# Mutating a minibinder against an Erwiniaceae ASCH domain protein

The target was an ASCH domain-containing protein from Erwiniaceae.

Target sequence: MQYLEIVPRLIPAVRNGTKRHTIRWQEGAVRCGPLTYINQQDPSERLVVWVTEVKTMSLSQAADYLGMSAEWPDPIMLAGMREHYPAIELDSAVVIIHHLSPAATQARFDAGDV

Starting binder: SEEAIRRILEMDDDSFLVAAAEFRAMVRKGLIFGDVKANPELIQELEAKIEELKEKDPKYRSAEDIQ

Predicted starting complex, target first:
């Protein structure tokens, strides 16, 4: 089972389906299929999502790719990512992992689509 | 160092947010702990400025949603 840690403040958006991606740097390979998010501060809190696509690109391209250029200009994107990865730069190659909501993931499991 | 923290506090808002995020991450990962112990009030001032920026401009709150 593949898993990623996630900070507690982002879990509500994953749970309610508004957060459908995560941007990672140097955390190892992630493949399409089930992925478990683990609360960084409470390992008993977990959410299962289904990864649908994995893309690699420069961090400088990520906001535009995600349609967030207005919300995440370069200083904001860099600050947000530096909190997780203090050495990251705008030209760093990041992985953007797209996934279904937990509800849609459960519906996929219930349909026998494992 | 104390001088590095004071320089971060003097930056324009965008640069400050980037430098502060890097510094906080390094402290959390244990990469910088001598300065934290020697200057707890400067760390608190840095944290207070982050919160001040988030209250003044929604732009600075959107960084929390990134990852």
């Amino acid at each position: 089972m593949q898993y990623l840690e996630i900070v507690p403040r982002l879990i509500p958006a994953v749970r309610n389906g508004t957060k459908r991606h995560t941007i990672r740097w140097q955390e190892g390979a992630v493949r399409c299929g089930p992925l478990t998010y683990i609360n960084q501060q409470d390992p008993s809190e977990r959410l299962v999502v289904w990864v649908t696509e994995v893309k690699t690109m420069s961090l400088s391209q990520a906001a535009d790719y995600l349609g967030m250029s207005a919300e995440w200009p370069d200083p904001i994107m860099l600050a947000g990512m530096r909190e997780h990865y203090p050495a990251i730069e705008l030209d760093s190659a990041v992985v953007i992992i797209h996934h279904l909501s937990p509800a849609a993931t459960q519906a996929r499991f219930d349909a026998g689509d494992v | 160092s104390e001088e590095a923290i004071r320089r971060i506090l003097e930056m324009d808002d965008d640069s400050f947010l980037v430098a502060a995020a890097e510094f906080r991450a390094m402290v959390r990962k244990g990469l910088i702990f001598g300065d934290v112990k020697a200057n707890p009030e400067l760390i608190q001032e840095l944290e207070a400025k982050i919160e001040e920026l988030k209250e003044k401009d929604p732009k600075y709150r959107s960084a929390e949603d990134i990852q």

Nothing here was measured: all structures and effects on binding are computational predictions.

## Round 1: E64F/I66K

Near the binder's C-terminus, E64 made a backbone hydrogen bond to target R9, and I66 nestled among target W72, I76, M77, G80 and M81. Predicted binding by E64F/I66K fell far short of the starting design's. The variant could not be placed reliably. Putting lysine's charge in that hydrophobic pocket was a plausible cause, though E64F may have contributed.

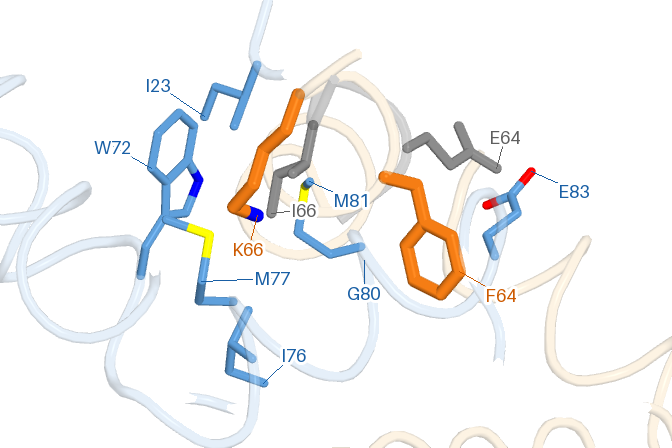
I66K and E64F near target W72, I76, M77 and M81, with old side chains gray, new ones orange and target residues blue. Here and below, any dashes link polar atoms that lie close in one sampled model; the description keeps to bonds found in a majority of the models.

## Round 2: R28Y

R28, on binder helix 2, hydrogen-bonded to the backbone of target E83. According to the model, R28Y weakened binding. Tyrosine rested against target Q40 instead, and binder R24 lost its salt bridge to E83. That acidic site probably suited a flexible, positive side chain better than a ring.

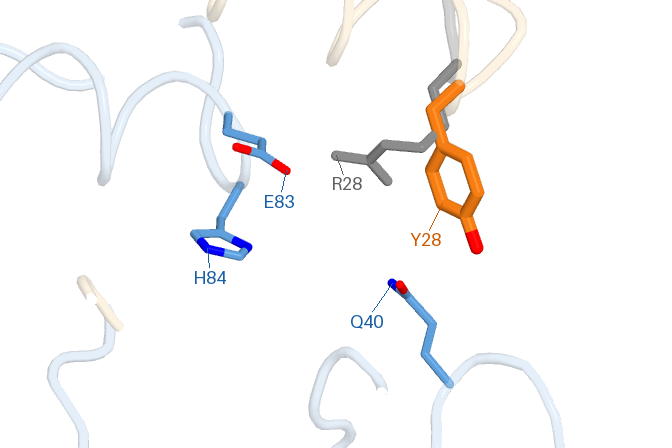
R28Y with target Q40, E83 and H84.

## Round 3: D14E/E64K

Binder D14, in helix 2, lay against target P75, while E64 had its backbone bond to target R9. After D14E/E64K, the binder was expected to bind much more loosely. No dependable pose emerged. Repulsion between the new lysine and R9 was conceivable, but the two mutations were not separated.

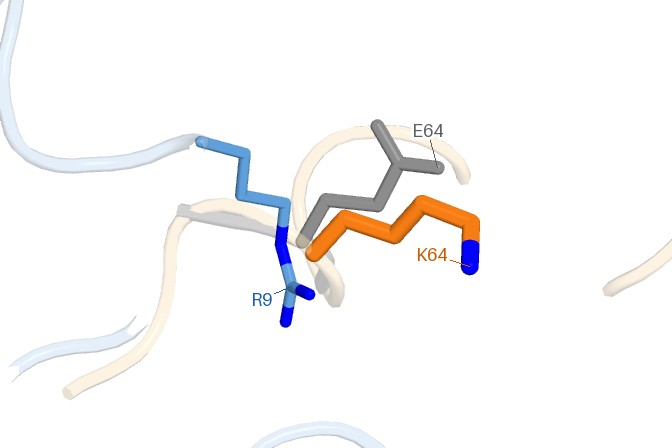
E64K beside target R9.

## Round 4: R28K/Y60N

Binder R28 reached the backbone of target E83, and Y60, in helix 5, covered target I76. The computed effect of R28K/Y60N was a large drop in binding. The model settled on no convincing complex. Lysine kept the charge without arginine's hydrogen-bonding geometry, and asparagine offered little hydrophobic surface; either could have mattered.

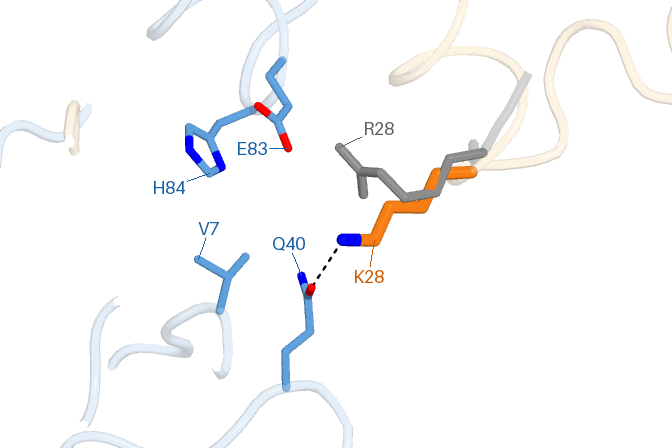
R28K with target Q40, E83 and H84.

## Round 5: A63L

A63, in binder helix 5, only grazed target I76 and G80. Against the current lead, still the starting design, A63L was predicted to make a poorer binder. Leucine pressed on G80, but binder L17 and V18 lost touch with target A79 and R82, respectively. The added bulk may have nudged helix 2 away.

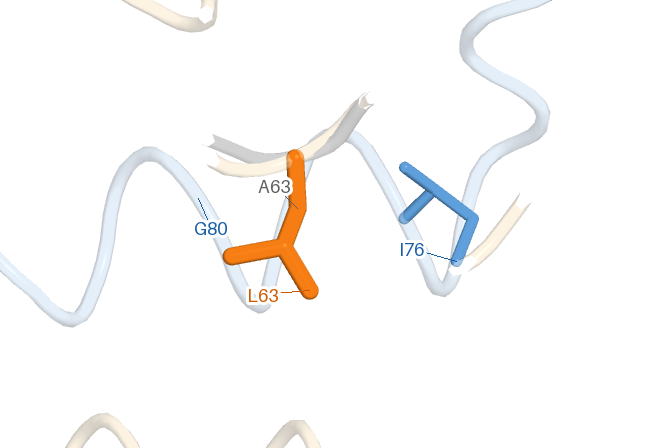
A63L with target I76 and G80.

## Round 6: M26R

M26, in binder helix 2, leaned on P86 in a target loop. Predicted binding by M26R surpassed that of the starting design, making it the current lead. Arginine kept the proline contact, while binder Q67 exchanged its hydrogen bonds to target I23 and Y85 for one to H84. The contacts did not clearly explain the gain, though arginine can pack through its stem while its charged tip stays in water.

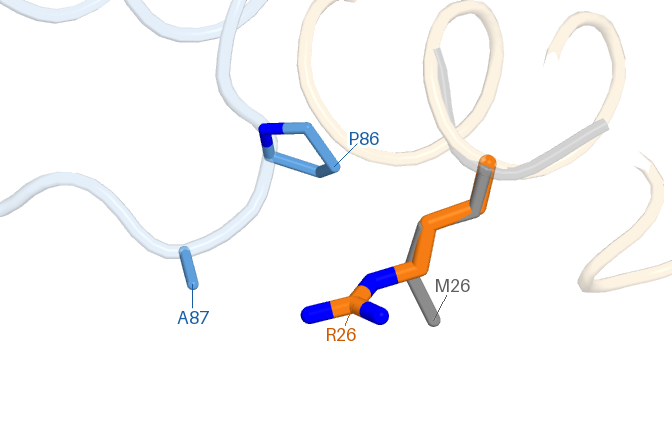
M26R with target P86 and A87.

## Round 7: E22L/A25E

Binder E22 formed a salt bridge with target R82 and touched P86; A25, a turn along, fitted against target E83 and P86. In the model, E22L/A25E sharply decreased binding. No trustworthy pose was found. The pair removed a salt bridge and put a larger, acidic residue beside E83, so crowding and repulsion were both possible.

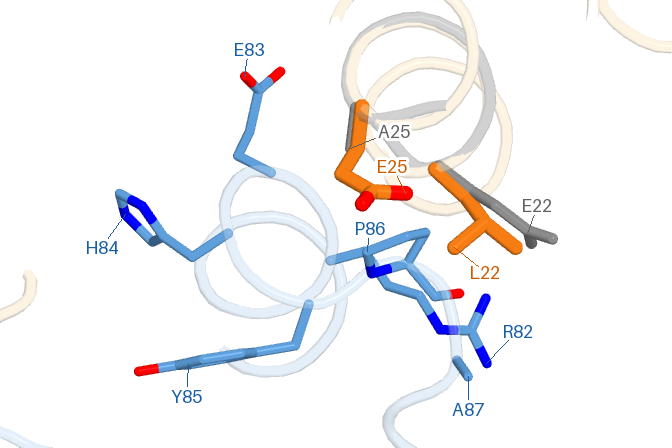
A25E and E22L near target R82, E83 and P86, with the variant laid onto the earlier design's pose.

## Round 8: A21G/K59Q

A21, in binder helix 2, sat against target A79, R82 and E83, and K59, in helix 5, lay on target I76. After A21G/K59Q, the binder was predicted to hold far more loosely. Its position became uncertain. Glycine could have removed close packing and loosened the helix, although the share due to K59Q was unknown.

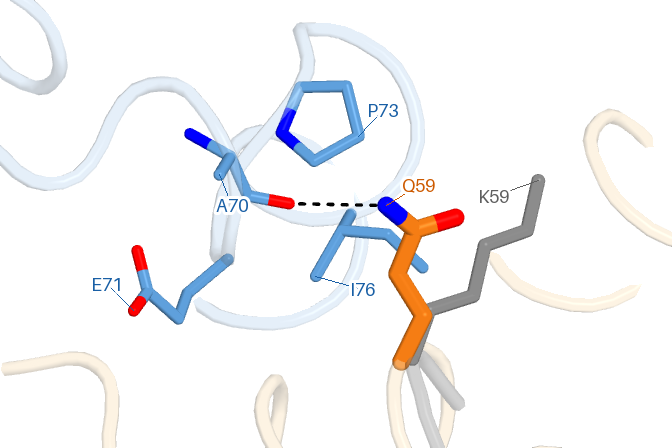
K59Q with target E71, P73 and I76.

## Round 9: R26F

The binder's recently introduced R26 rested on target P86. The predicted change for R26F was a steep loss of binding. Phenylalanine still met the proline, but binder E22 stopped packing against target R82, and binder Q67 traded its bond to target H84 for one to I23. With methionine and arginine both ahead of it, the rigid ring perhaps fitted this edge less well than a flexible chain.

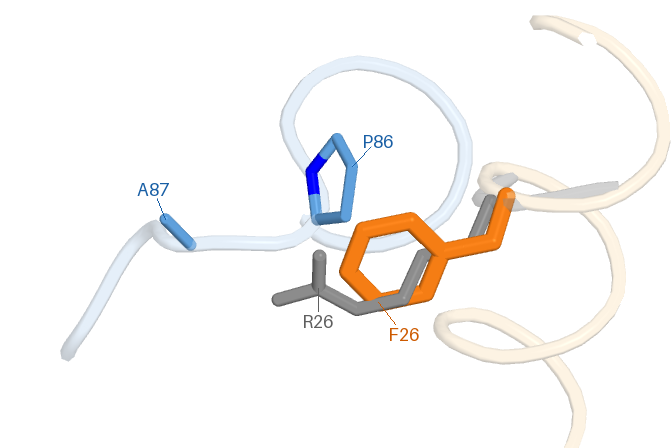
R26F with target P86 and A87.

## Round 10: A21I

Binder A21 lay close against the target helix carrying A79, R82 and E83. Relative to the current lead, A21I was predicted to be a much poorer binder. Isoleucine touched A79 and E83 but not R82, and binder R28 lost its bond to the E83 backbone. The branched side chain probably held the helices apart.

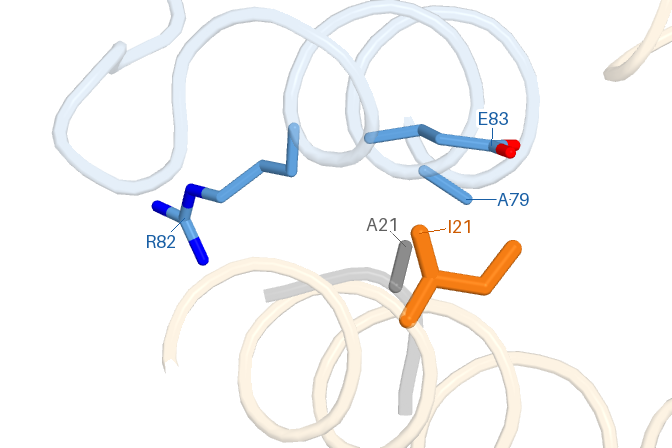
A21I with target A79, R82 and E83.

## Round 11: R24D/Q67Y

Binder R24 formed a salt bridge with target E83. The terminal Q67 bonded through its backbone to target K19 and T22, touched target R24 and hydrogen-bonded to H84. Modelled binding by R24D/Q67Y trailed the current lead's by a wide margin. Tyrosine added contacts with target L10, I23 and Y85, but aspartate made no lasting contact, and binder I66 lost its backbone bond to H84. Reversing the charge facing E83 may have outweighed any benefit from the ring.

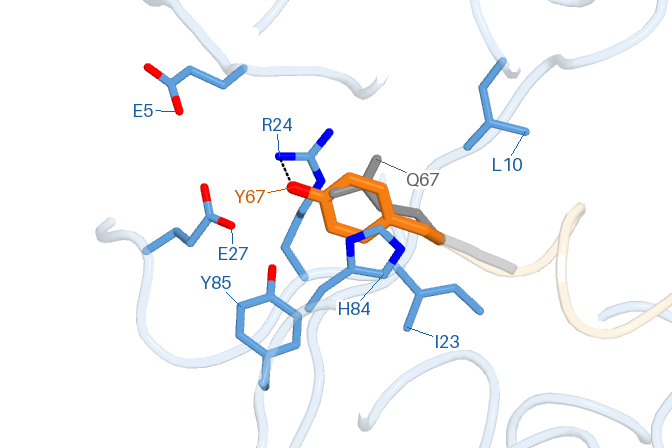
Q67Y with target L10, I23, R24, H84 and Y85.

## Round 12: Q67D

Here binder Q67, which lay among target K19, T22, R24 and H84, was changed alone. According to the model, Q67D reduced binding. Aspartate nevertheless formed salt bridges with target K19 and R24 and hydrogen bonds with T22 and I23. These contacts did not explain the loss; the cost of stripping water from a carboxylate was one possibility.

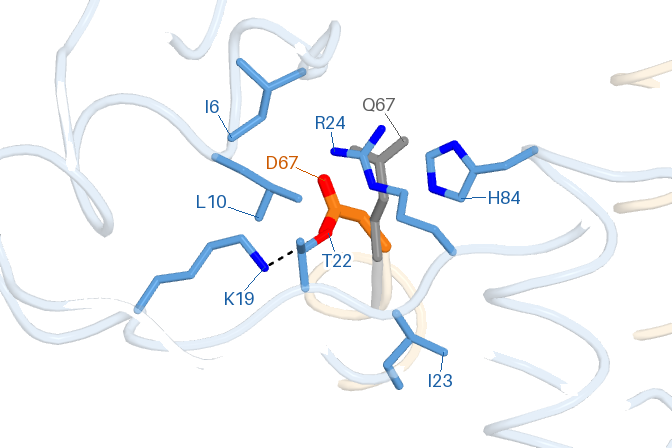
Q67D with target K19, T22, I23, R24 and H84.

## Round 13: E22D/I66V

Binder E22 paired with target R82, and I66 filled the pocket around target W72, I76 and M81. After E22D/I66V shortened both side chains, the binder was expected to bind far less tightly. Aspartate still touched R82 and P86 but formed no salt bridge, and valine no longer reached I76. An underfilled pocket was a reasonable suspect, though neither mutation was tested alone.

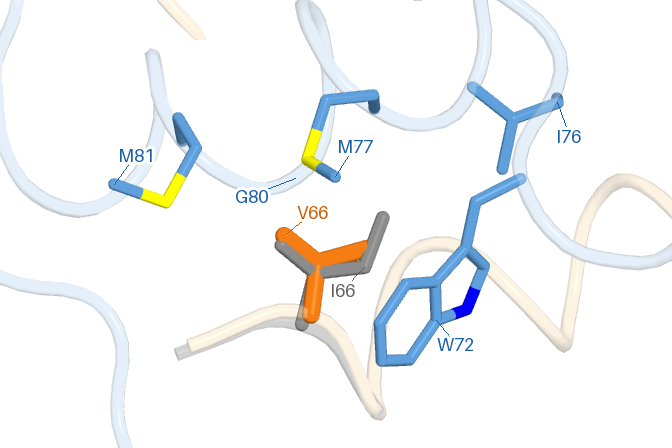
I66V with target W72, I76, M77, G80 and M81.

## Round 14: L31E/S62A

L31, in a binder loop, had no persistent target contact, whereas S62, in helix 5, hydrogen-bonded to target E71 and W72. The computed effect of L31E/S62A was an increase in binding, and both mutations entered the current lead. Glutamate also stayed clear of the target, and alanine merely brushed E71, W72 and I76. Binder Q67 switched from bonding target H84 back to I23 and Y85, but it had also done so in poorer variants. The gain might instead have come from alanine's helix preference or a more polar loop surface.

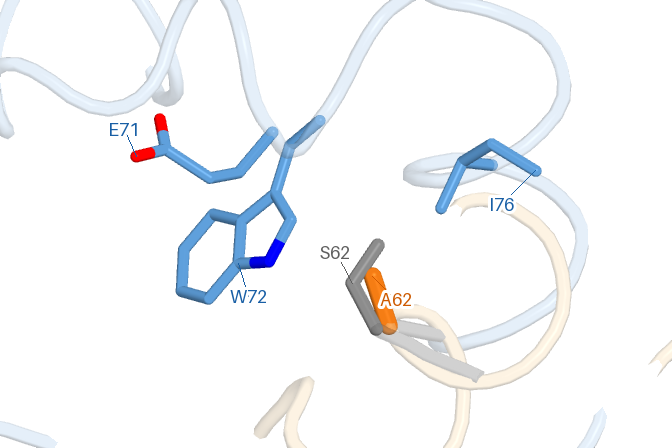
S62A with target E71, W72 and I76.

## Round 15: L17F/E22G

In binder helix 2, L17 touched target A79, and E22 still held its salt bridge to target R82. Against the current lead, L17F/E22G was predicted to make a better binder, and both mutations were carried forward. Phenylalanine spanned target I76 as well as A79, while glycine scarcely met R82 or P86. Broader hydrophobic packing was an attractive but unproven explanation. The salt bridge was dispensable in this background, weakening the case for blaming its loss in rounds 7 and 13.

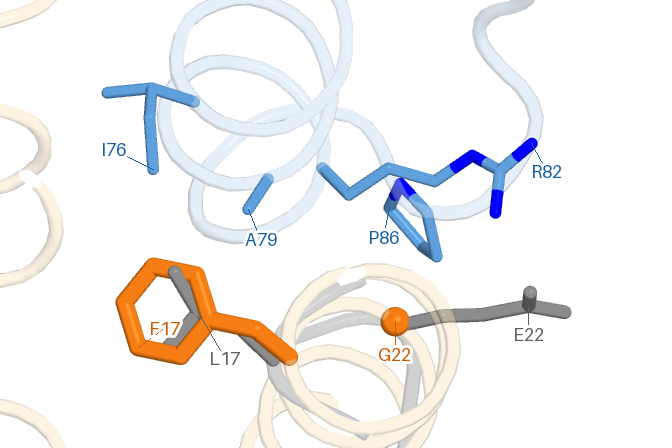
L17F and E22G with target I76, A79, R82 and P86.

## Round 16: G22S

Binder G22 made only glancing contact with target R82 and P86. Predicted binding by G22S resembled that of the current lead, which was retained. Serine touched both residues and hydrogen-bonded to R82 and the P86 backbone. Such bonds may simply have replaced equivalent ones to water.

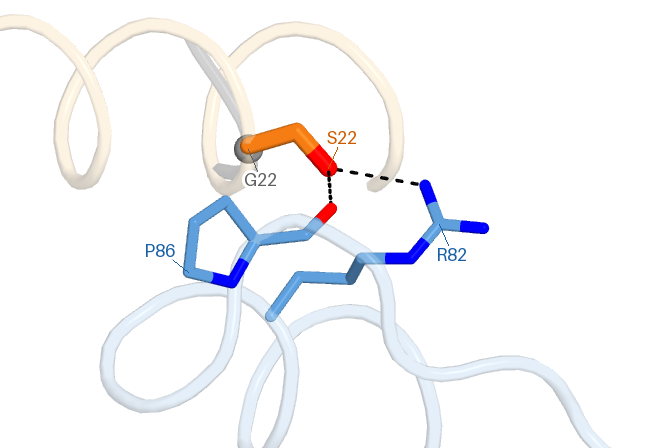
G22S with target R82 and P86.

## Round 17: A21R/E64R

Binder A21 sat against target A79 and E83, and E64 retained its backbone bond to target R9. In the model, A21R/E64R greatly decreased binding. R21 gained a salt bridge to E83 and a bond to the A79 backbone, and R64 kept the bond to R9. However, both arginines brought positive charge close to R9. Repulsion probably contributed, perhaps along with crowding at position 21.

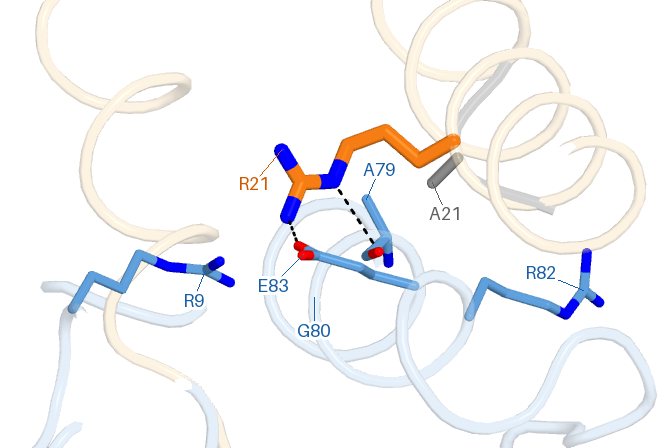
A21R with target R9, A79, R82 and E83.

## Round 18: F17L/K59I

Binder F17 covered target I76 and A79, and K59 also lay on I76. After F17L/K59I, the binder was expected to bind more loosely. Isoleucine added contacts with target E71 and P73, while leucine reached only A79. This was consistent with a benefit from the phenylalanine, though losing lysine's charge near E71 could also have hurt.

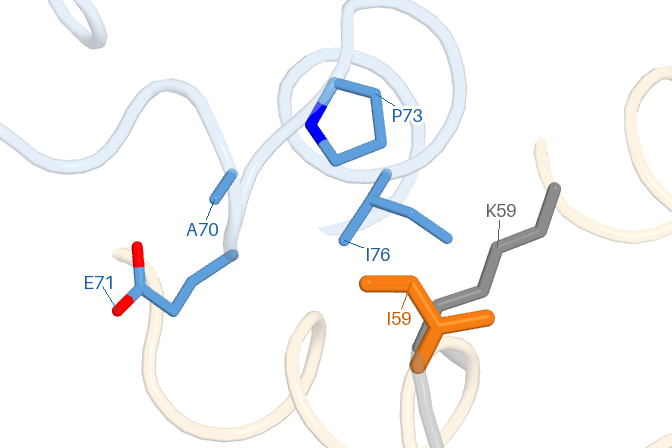
K59I with target E71, P73 and I76.

## Round 19: V18M/G22I

V18, in binder helix 2, fitted against target P75, L78 and A79, while G22 hardly reached target R82 and P86. The predicted change for V18M/G22I was a large decrease in binding. Methionine kept P75 and L78 but lost A79, and isoleucine lay against R82. Either larger side chain may have disturbed the seating of helix 2.

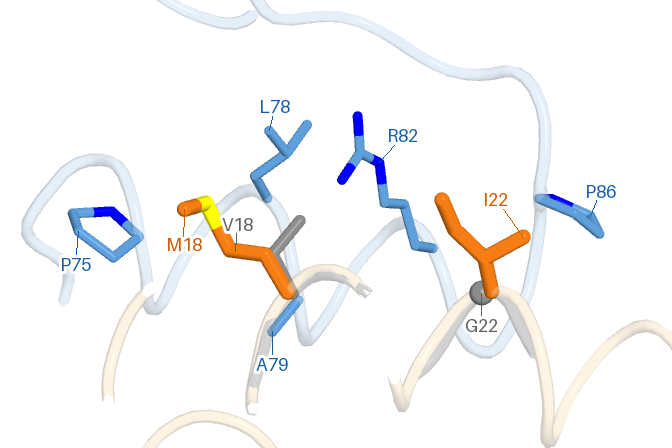
V18M and G22I with target P75, L78, A79, R82 and P86.

## The final design

The best design came from round 15 and carried L17F/E22G/M26R/L31E/S62A. It was predicted to bind far better than the starting design, with a confidently modelled interface.

Final binder: SEEAIRRILEMDDDSFFVAAAGFRARVRKGEIFGDVKANPELIQELEAKIEELKEKDPKYRAAEDIQ

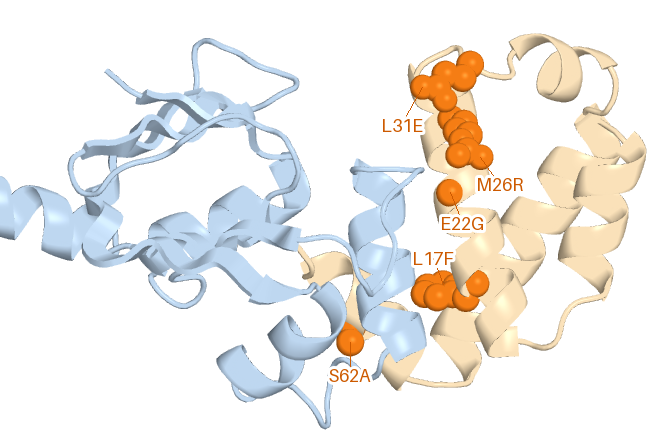
The final complex, with the target pale blue, the binder pale orange and side chains that differ from the start as orange spheres.

## What the target wanted

The predictions favored a close fit of binder helix 2 along the target helix from P75 to H84. The best combination had phenylalanine at binder position 17 over target I76 and A79, compact valine at 18, and alanine at 21 and 25. Glycine and serine did about equally well at 22. Arginines at binder positions 24 and 28 served target E83, and at 26 arginine outdid methionine and phenylalanine beside target P86.

At the other end of the binder, the predictions favored keeping K59 and Y60 on target I76, isoleucine at 66 in the hydrophobic pocket, and neutral glutamine at 67 beside the target's T22–I23 strand. Alanine at 62 and glutamate at 31 were favored as a pair.

The models argued against bulk at binder positions 21 and 63, aromatic rings at 26 and 28, and aspartate at 67. Less certainly, since the evidence came from paired mutations, they disfavored positive charge near target R9, acids facing target E83, and a shorter or charged residue at binder position 66. Extra hydrogen bonds and salt bridges did not by themselves ensure better predicted binding.